Target: large ribosomal subunit protein uL30, from Pseudomonadota.

Target sequence: MTAKEKNAAVKKIRVTLVKGTTQTLGKHRECVKGLGLRHRHHTVEVEDTPSIRGMINKVSYLVKVEGEA

Starting nanobody, numbered sequentially along the chain: QVQLQESGGGLVQAGGSLRLSCAASGRTDSLFSMGWFRQAPGKEREFVATISLIFGKPYYTDSVKGRFTISRDNAKNTVYLQMNSLKPDDTAVYYCAARGYLTLRYDRESRYDYWGQGTQVTVSS

This is the structural model for those sequences.
């Protein structure tokens, strides 16, 4: 970890589950759970990192990132 | 706007037990996780345990696994750290910490925005 990384503010984004998961792949349901999303219309805040963006991208058809189209 | 208040610290003989409590107040519905860090004299503050407030999944540092248990009581907005089989090396100020967002770096203190004032745990031989 660099000195600059140590001093940087943690960047966060808000993610909302906009579709139900009852007919989705089990792997995608686990991804939704891993993001902390419990039900449709639930909004959570997540750290904006490449790893978490990868999780969001995997289930992009189920979620909306606040402020992004 | 979350306040954290620790309690339950004290003096205990080696092999004994203590239970720490951390009560959260304010905007507690925004919290994702609560946990514990500790700082021994002359050392850096280190991660002890955290629990997801969403799913109840706990995480522990290796040196406390099997001896410490973190849990939560949703009705009281409180998390607990049950500390069993205490060793002199567990002597430290224990700090409650909370965060309102998901991170994969749950053991890094920089990821916790809310902190209590600390409670002293002293384990005598």
């Amino acid at each position: 970890m660099t000195a600059k990384e140590k001093n940087a503010a943690v960047k966060k984004i808000r993610v909302t589950l906009v579709k139900g998961t009852t007919q989705t792949l089990g792997k995608h349901r686990e991804c939704v759970k891993g993001l902390g999303l419990r039900h449709r219309h639930h909004t959570v805040e997540v750290e904006d990192t490449p790893s978490i963006r990868g999780m969001i991208n995997k289930v992009s058809y189920l979620v909306k990132v606040e402020g992004e189209a | 706007q979350v306040q954290l208040q620790e309690s339950g610290g004290g003096l205990v003989q080696a092999g004994g037990s203590l239970r720490l409590s951390c009560a959260a107040s304010g905007r507690t519905d925004s919290l994702f996780s609560m946990g514990w860090f500790r700082q021994a004299p002359g050392k850096e503050r280190e991660f002890v345990a955290t629990i997801s407030l969403i799913f109840g999944k706990p995480y522990y540092t290796d040196s406390v696994k099997g001896r410490f248990t973190i849990s939560r009581d949703n009705a009281k907005n409180t998390v607990y750290l049950q500390m069993n089989s205490l060793k002199p090396d567990d002597t430290a100020v224990y700090y409650c910490a909370a965060r309102g967002y998901l991170t994969l770096r749950y053991d890094r203190e920089s990821r916790y925005d809310y902190w209590g004032q600390g409670t002293q745990v002293t384990v005598s031989s």

Every structure and binding outcome here is a computational prediction, not a measurement.

## Candidate 1: Arg108

Q: With the starting nanobody as the template, what does swapping arginine 108 to isoleucine in CDR3 do?

A: Predicted binding is about the same, so the template stays. Neither residue keeps steady contact with the target, which may be why losing the charge matters little.

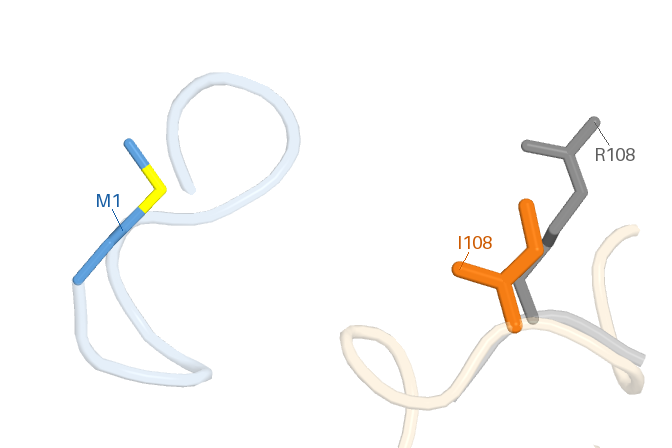
Arginine 108 to isoleucine with target Met1, showing the old side chain in gray, the new in orange and the target in blue. Dashes in these pictures mark polar contacts in a single prediction; the description keeps to bonds found in a majority of the models.

## Candidate 2: Leu102

Q: What about leucine 102 to tyrosine, also in CDR3?

A: The candidate is predicted to bind far worse. Leu102 nestles against target Leu35, Val46 and Ile52, while its backbone hydrogen-bonds to those of target Glu45 and Glu47. With tyrosine, no reliable pose emerges. Its larger, polar-tipped ring may not fit this hydrophobic patch.

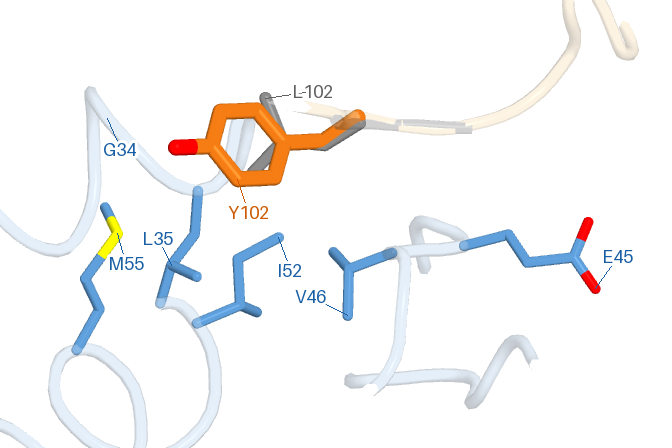
Leucine 102 to tyrosine, overlaid on the template's pose, near target Leu35, Val46 and Ile52.

## Candidate 3: Tyr101 and Arg111

Q: How do tyrosine 101 to histidine and arginine 111 to phenylalanine fare together in CDR3?

A: Predicted binding is far worse. Tyr101 lies across target Val10, Lys12 and Glu45 through Glu47; Arg111 touches target Val10 and forms a salt bridge with Glu47. The candidate cannot be placed confidently, and either the smaller, more polar ring or the lost charge could be responsible.

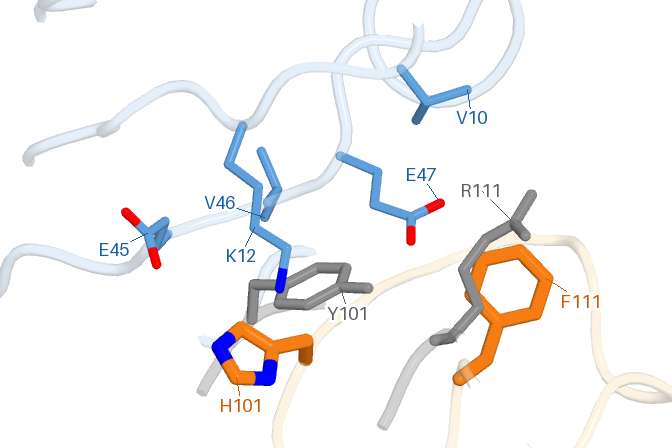
Tyrosine 101 to histidine and arginine 111 to phenylalanine, with target Val10, Lys12 and Glu47.

## Candidate 4: Tyr101 and Thr103

Q: What follows from tyrosine 101 to aspartate with threonine 103 to asparagine?

A: This pair is also predicted to bind far worse, with no settled pose. Aspartate replaces a broad ring with a negative charge near target Glu45 and Glu47. Asparagine may also disturb the hydrogen bond from Thr103 to target Glu47.

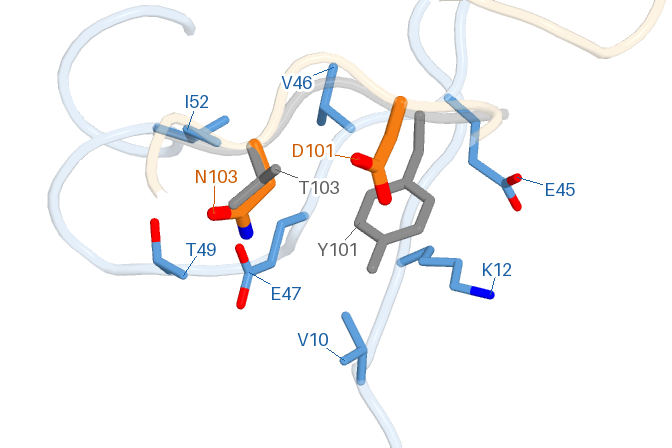
Tyrosine 101 to aspartate and threonine 103 to asparagine, overlaid on the template's pose, near target Glu45 and Glu47.

## Candidate 5: Leu53

Q: Does leucine 53 to valine in CDR2 make a difference?

A: It is predicted to bind better and becomes the template. Neither side chain touches the target steadily, so contacts do not explain the gain.

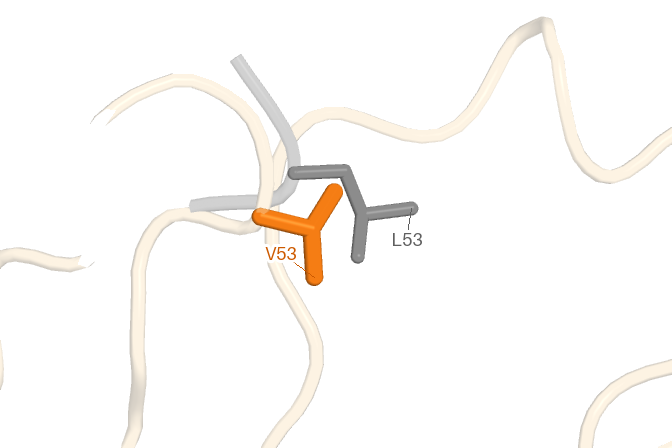
Leucine 53 to valine, with no target residue close enough to draw.

## Candidate 6: Asp29

Q: What happens with aspartate 29 to tryptophan in CDR1?

A: The prediction is far worse binding. Asp29 has no steady target contact, yet the candidate lacks a dependable pose. Contacts offer no explanation, though a bulky ring might reshape the loop.

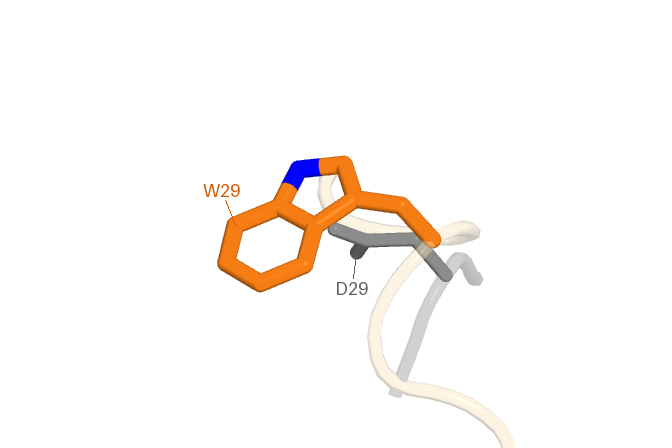
Aspartate 29 to tryptophan, with no target residue within drawing range.

## Candidate 7: Phe55 and Leu102

Q: How does phenylalanine 55 to glycine in CDR2 combine with leucine 102 to valine?

A: The combination is predicted to bind worse. Phe55 rests on target Lys33, Gly36 and Arg38, contacts that glycine gives up. Val102 keeps the backbone hydrogen bonds and still meets target Leu35 and Val46, but no longer reaches Ile52. This candidate alone cannot say which loss matters.

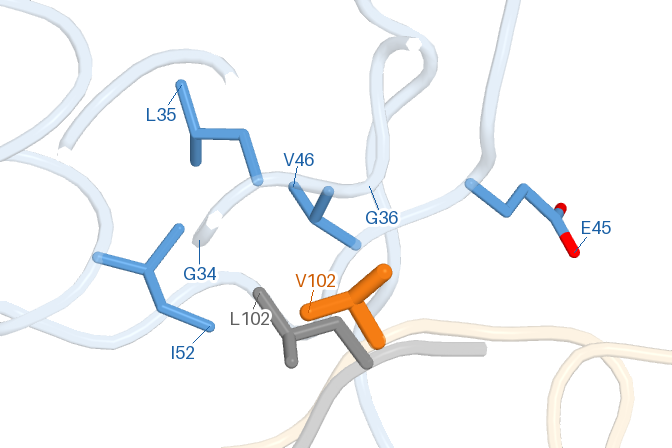
Leucine 102 to valine, with target Leu35, Val46 and Ile52.

## Candidate 8: Leu102 and Ser110

Q: What do leucine 102 to arginine and serine 110 to aspartate do in CDR3?

A: They are predicted to make binding far worse, leaving the pose uncertain. Ser110 only grazes target Val10, whereas Leu102 fills the hydrophobic patch. Burying arginine's charge there is a plausible cost, although aspartate may contribute.

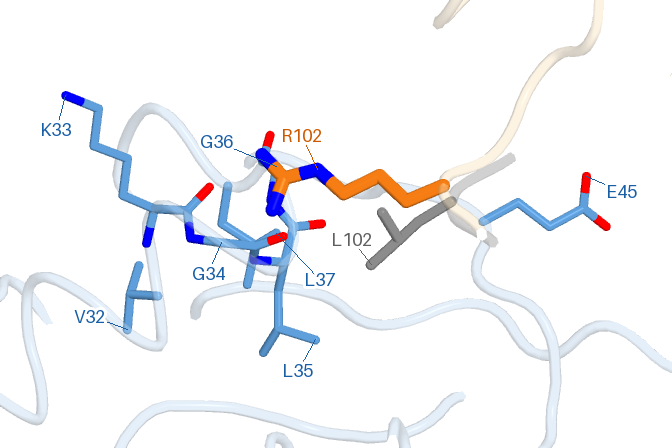
Leucine 102 to arginine, overlaid on the template's pose, near target Lys33, Leu35 and Glu45.

## Candidate 9: Arg111 and Asp113

Q: What if arginine 111 to serine accompanies aspartate 113 to serine in CDR3?

A: Binding is predicted to be far worse. The template's Arg111 pairs with target Glu47, and its Asp113 with target Lys12. Serines can form neither salt bridge, and no convincing pose remains, suggesting that at least one of these charged residues matters.

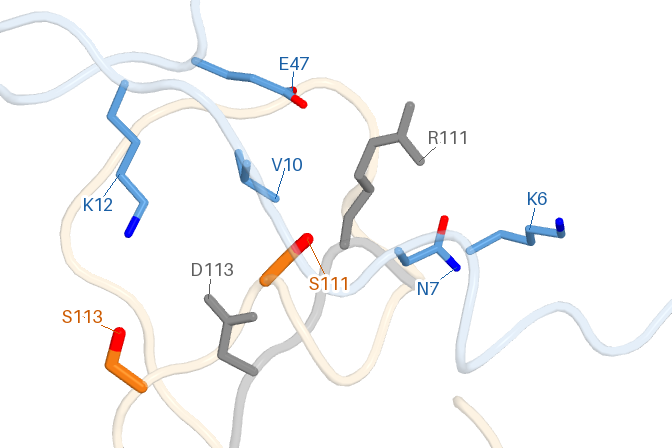
Arginine 111 to serine and aspartate 113 to serine, with target Val10, Lys12 and Glu47.

## Candidate 10: Ile54 and Tyr101

Q: How does the nanobody take isoleucine 54 to aspartate in CDR2, plus tyrosine 101 to lysine?

A: It is predicted to bind far worse. Ile54 leans on target Arg38, and Tyr101 now covers target Val10, Lys12, Glu45 and Glu47. Both new charges have potential partners nearby, but the pose is unresolved, so nonpolar packing may count for more.

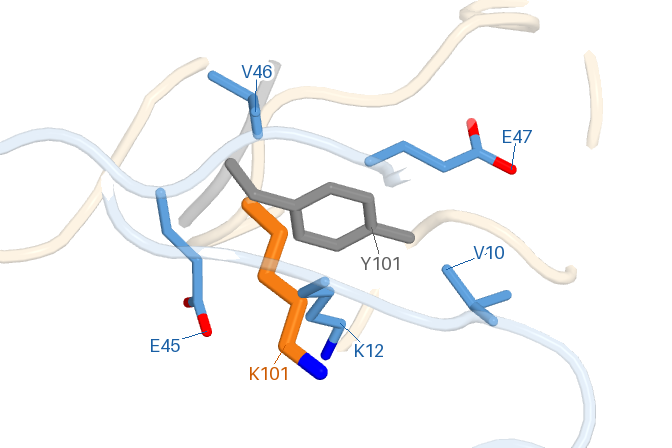
Tyrosine 101 to lysine, overlaid on the template's pose, near target Lys12, Glu45 and Glu47.

## Candidate 11: Phe55 and Thr103

Q: What comes of phenylalanine 55 to isoleucine with threonine 103 to lysine?

A: Far worse binding is predicted, without a trustworthy pose. Isoleucine removes the ring beside target Lys33, Gly36 and Arg38. Lysine could attract target Glu47, but may be too long to replace threonine's close hydrogen bond. Neither swap is isolated.

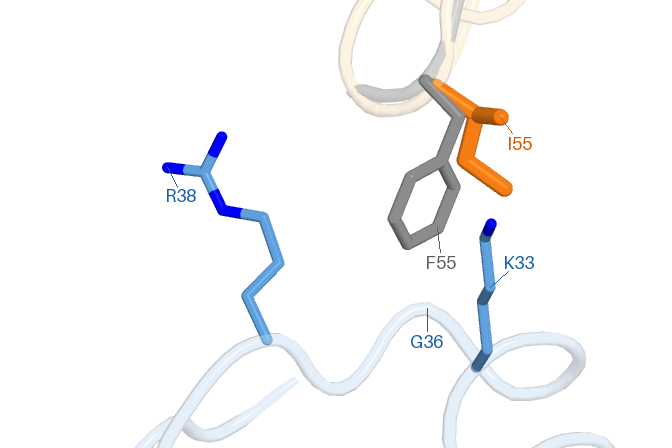
Phenylalanine 55 to isoleucine, overlaid on the template's pose, near target Lys33, Gly36 and Arg38.

## Candidate 12: Phe55 and Tyr101

Q: And phenylalanine 55 to tyrosine with tyrosine 101 to arginine?

A: The candidate is predicted to bind far worse and cannot be positioned reliably. Position 55 gains only a hydroxyl, while position 101 trades its ring for a positive charge near target Lys12. The latter seems likelier to disrupt, but the effects cannot be separated.

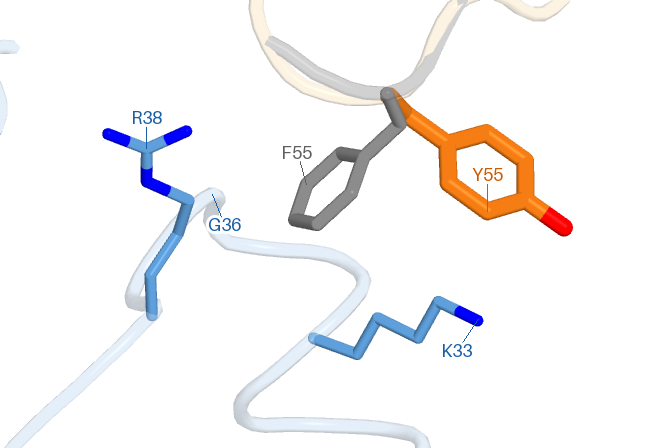
Phenylalanine 55 to tyrosine, overlaid on the template's pose, beside target Lys33, Gly36 and Arg38.

## Candidate 13: Ile54 and Phe55

Q: What results from isoleucine 54 to valine with phenylalanine 55 to glycine?

A: The pair is predicted to bind better, and both swaps enter the template. Gly55 loses the ring's contacts, but Val54 keeps target Arg38 and adds Gly36. Smaller residues may let CDR2 settle against this target loop. The ring at 55 appears dispensable, at least beside Val54.

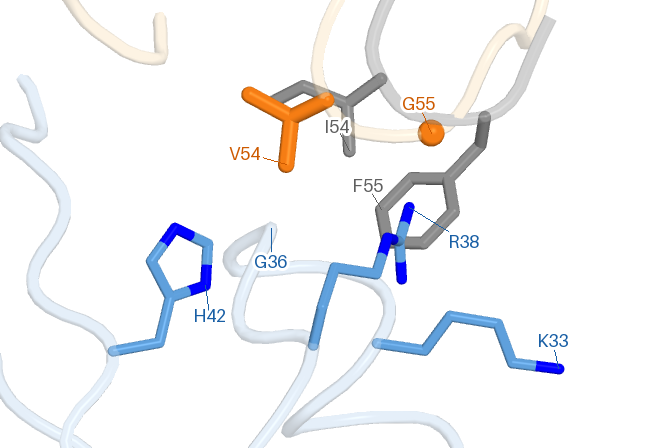
Isoleucine 54 to valine and phenylalanine 55 to glycine, with target Lys33, Gly36 and Arg38.

## Candidate 14: Ser52 and Tyr101

Q: What do serine 52 to asparagine in CDR2 and tyrosine 101 to phenylalanine bring?

A: Predicted binding is better, and this becomes the template. Position 52 makes no steady contact before or after. Phe101 keeps tyrosine's contacts and regains target Val46, so the hydroxyl seems unnecessary. Elsewhere, the binder's Ser110 now touches target Lys6 and makes a backbone hydrogen bond to target Asn7, which also hydrogen-bonds with the binder's Asp113. Neither swap can take sole credit.

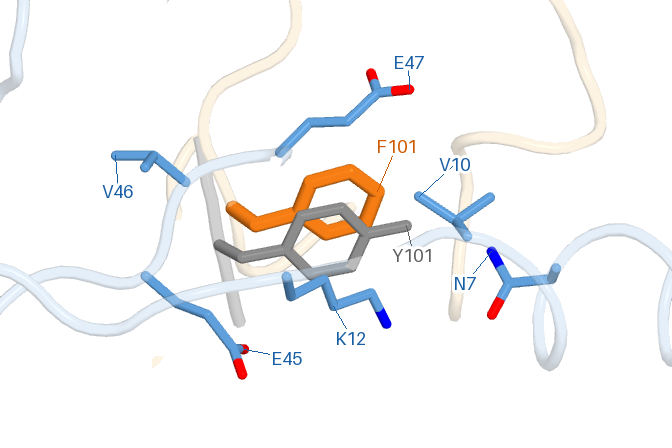
Tyrosine 101 to phenylalanine, with target Val10, Lys12 and Glu45 through Glu47.

## Candidate 15: Leu102

Q: What does leucine 102 to valine do on its own?

A: It is predicted to bind far worse. The backbone hydrogen bonds survive, but valine again falls short of target Ile52. The binder also loses Phe32's contact with target Leu35, Ser110's with Lys6 and Asp113's with Asn7. Leucine's reach seems to help seat the whole interface.

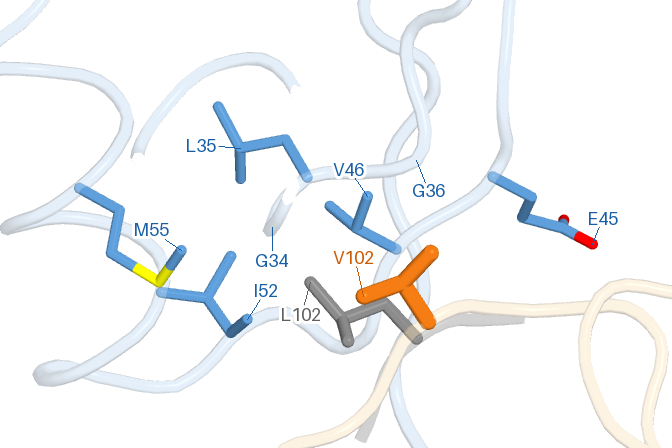
Leucine 102 to valine, with target Leu35, Val46, Ile52 and Met55.

## Candidate 16: Leu104

Q: How does leucine 104 to isoleucine in CDR3 compare?

A: Predicted binding is essentially unchanged, and the template keeps leucine. Both residues touch target Ile52, and isoleucine adds Ser51. Either hydrophobic shape seems to serve.

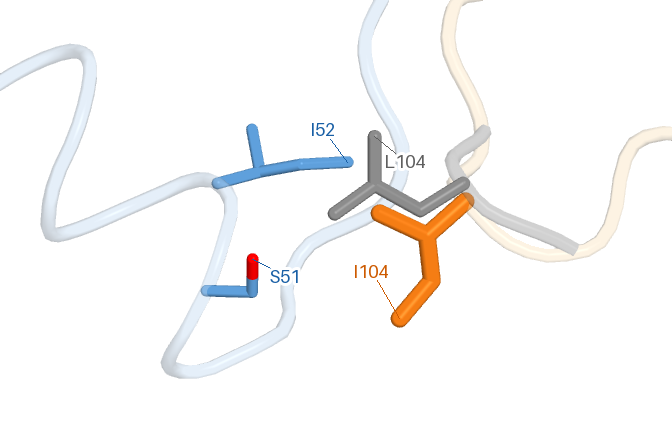
Leucine 104 to isoleucine, with target Ser51 and Ile52.

## Candidate 17: Arg105

Q: What about arginine 105 to asparagine in CDR3?

A: The candidate is predicted to bind about as well, so arginine stays. Arg105 has no steady contact and asparagine only brushes target Glu47, suggesting a peripheral position.

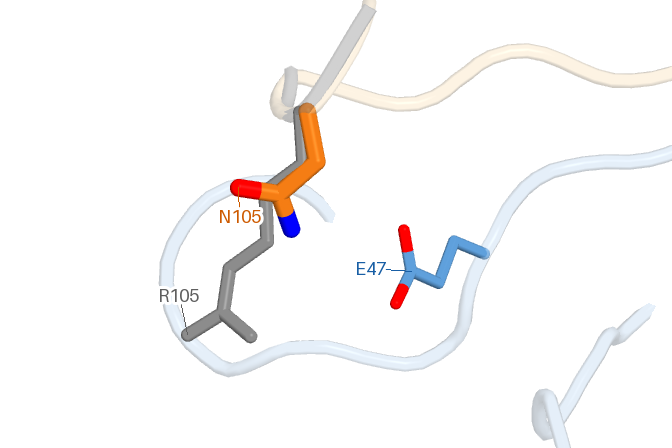
Arginine 105 to asparagine, with target Glu47.

## Candidate 18: Phe101 and Ser110

Q: What happens with phenylalanine 101 to glutamate and serine 110 to leucine?

A: The outcome is far worse predicted binding, with no clear pose. Glutamate replaces the ring with a charge that target Glu45 and Glu47 could repel. Leucine may also crowd the spot where Ser110 meets target Lys6 and Asn7.

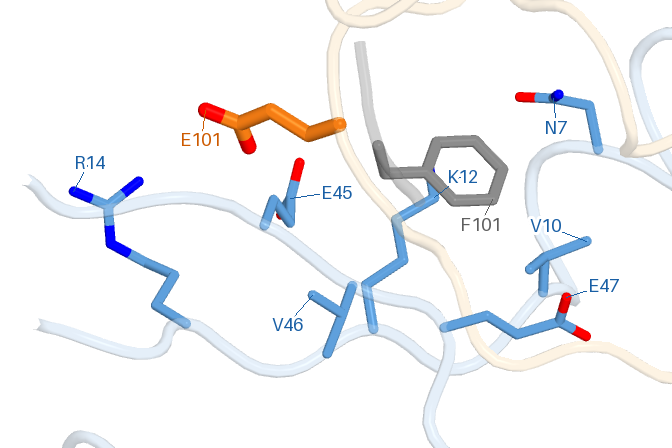
Phenylalanine 101 to glutamate, overlaid on the template's pose, near target Lys12, Glu45 and Glu47.

## What this target wants

The best design is candidate 14, carrying Asn52, Val53, Val54, Gly55 and Phe101. It is predicted to bind far better than the start, with moderate confidence in the interface.

Final sequence: QVQLQESGGGLVQAGGSLRLSCAASGRTDSLFSMGWFRQAPGKEREFVATINVVGGKPYYTDSVKGRFTISRDNAKNTVYLQMNSLKPDDTAVYYCAARGFLTLRYDRESRYDYWGQGTQVTVSS

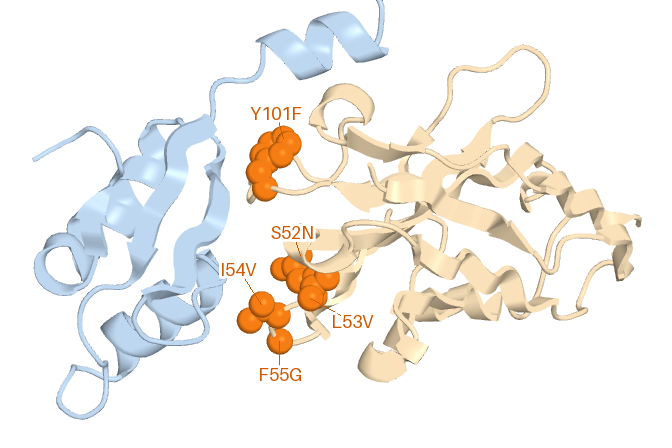
The final complex, with the target pale blue, the binder pale orange and the changed side chains as orange spheres.

The predictions favor an interface carried by CDR3. Position 102 wants leucine, reaching target Leu35, Val46 and Ile52 while its backbone pairs with the Glu45 to Glu47 strand. Valine appears too short and tyrosine too bulky. Position 101 favors phenylalanine or tyrosine over target Val10, Lys12 and that strand.

Around this core, the favored design keeps Thr103 and Arg111 on target Glu47, Asp113 on target Lys12 and Asn7, a small Ser110 beside target Lys6 and Asn7, and leucine or isoleucine at 104. The binder's Phe32 and Val54 cover the target's Leu35 to Arg38 stretch, with compact residues favored at 53 through 55.

The predictions argue against charges at 101 or 102, histidine at 101 and removing both salt bridges, although those swaps were tried only in pairs. They also disfavor tryptophan at 29, a reminder that positions without target contacts can still matter.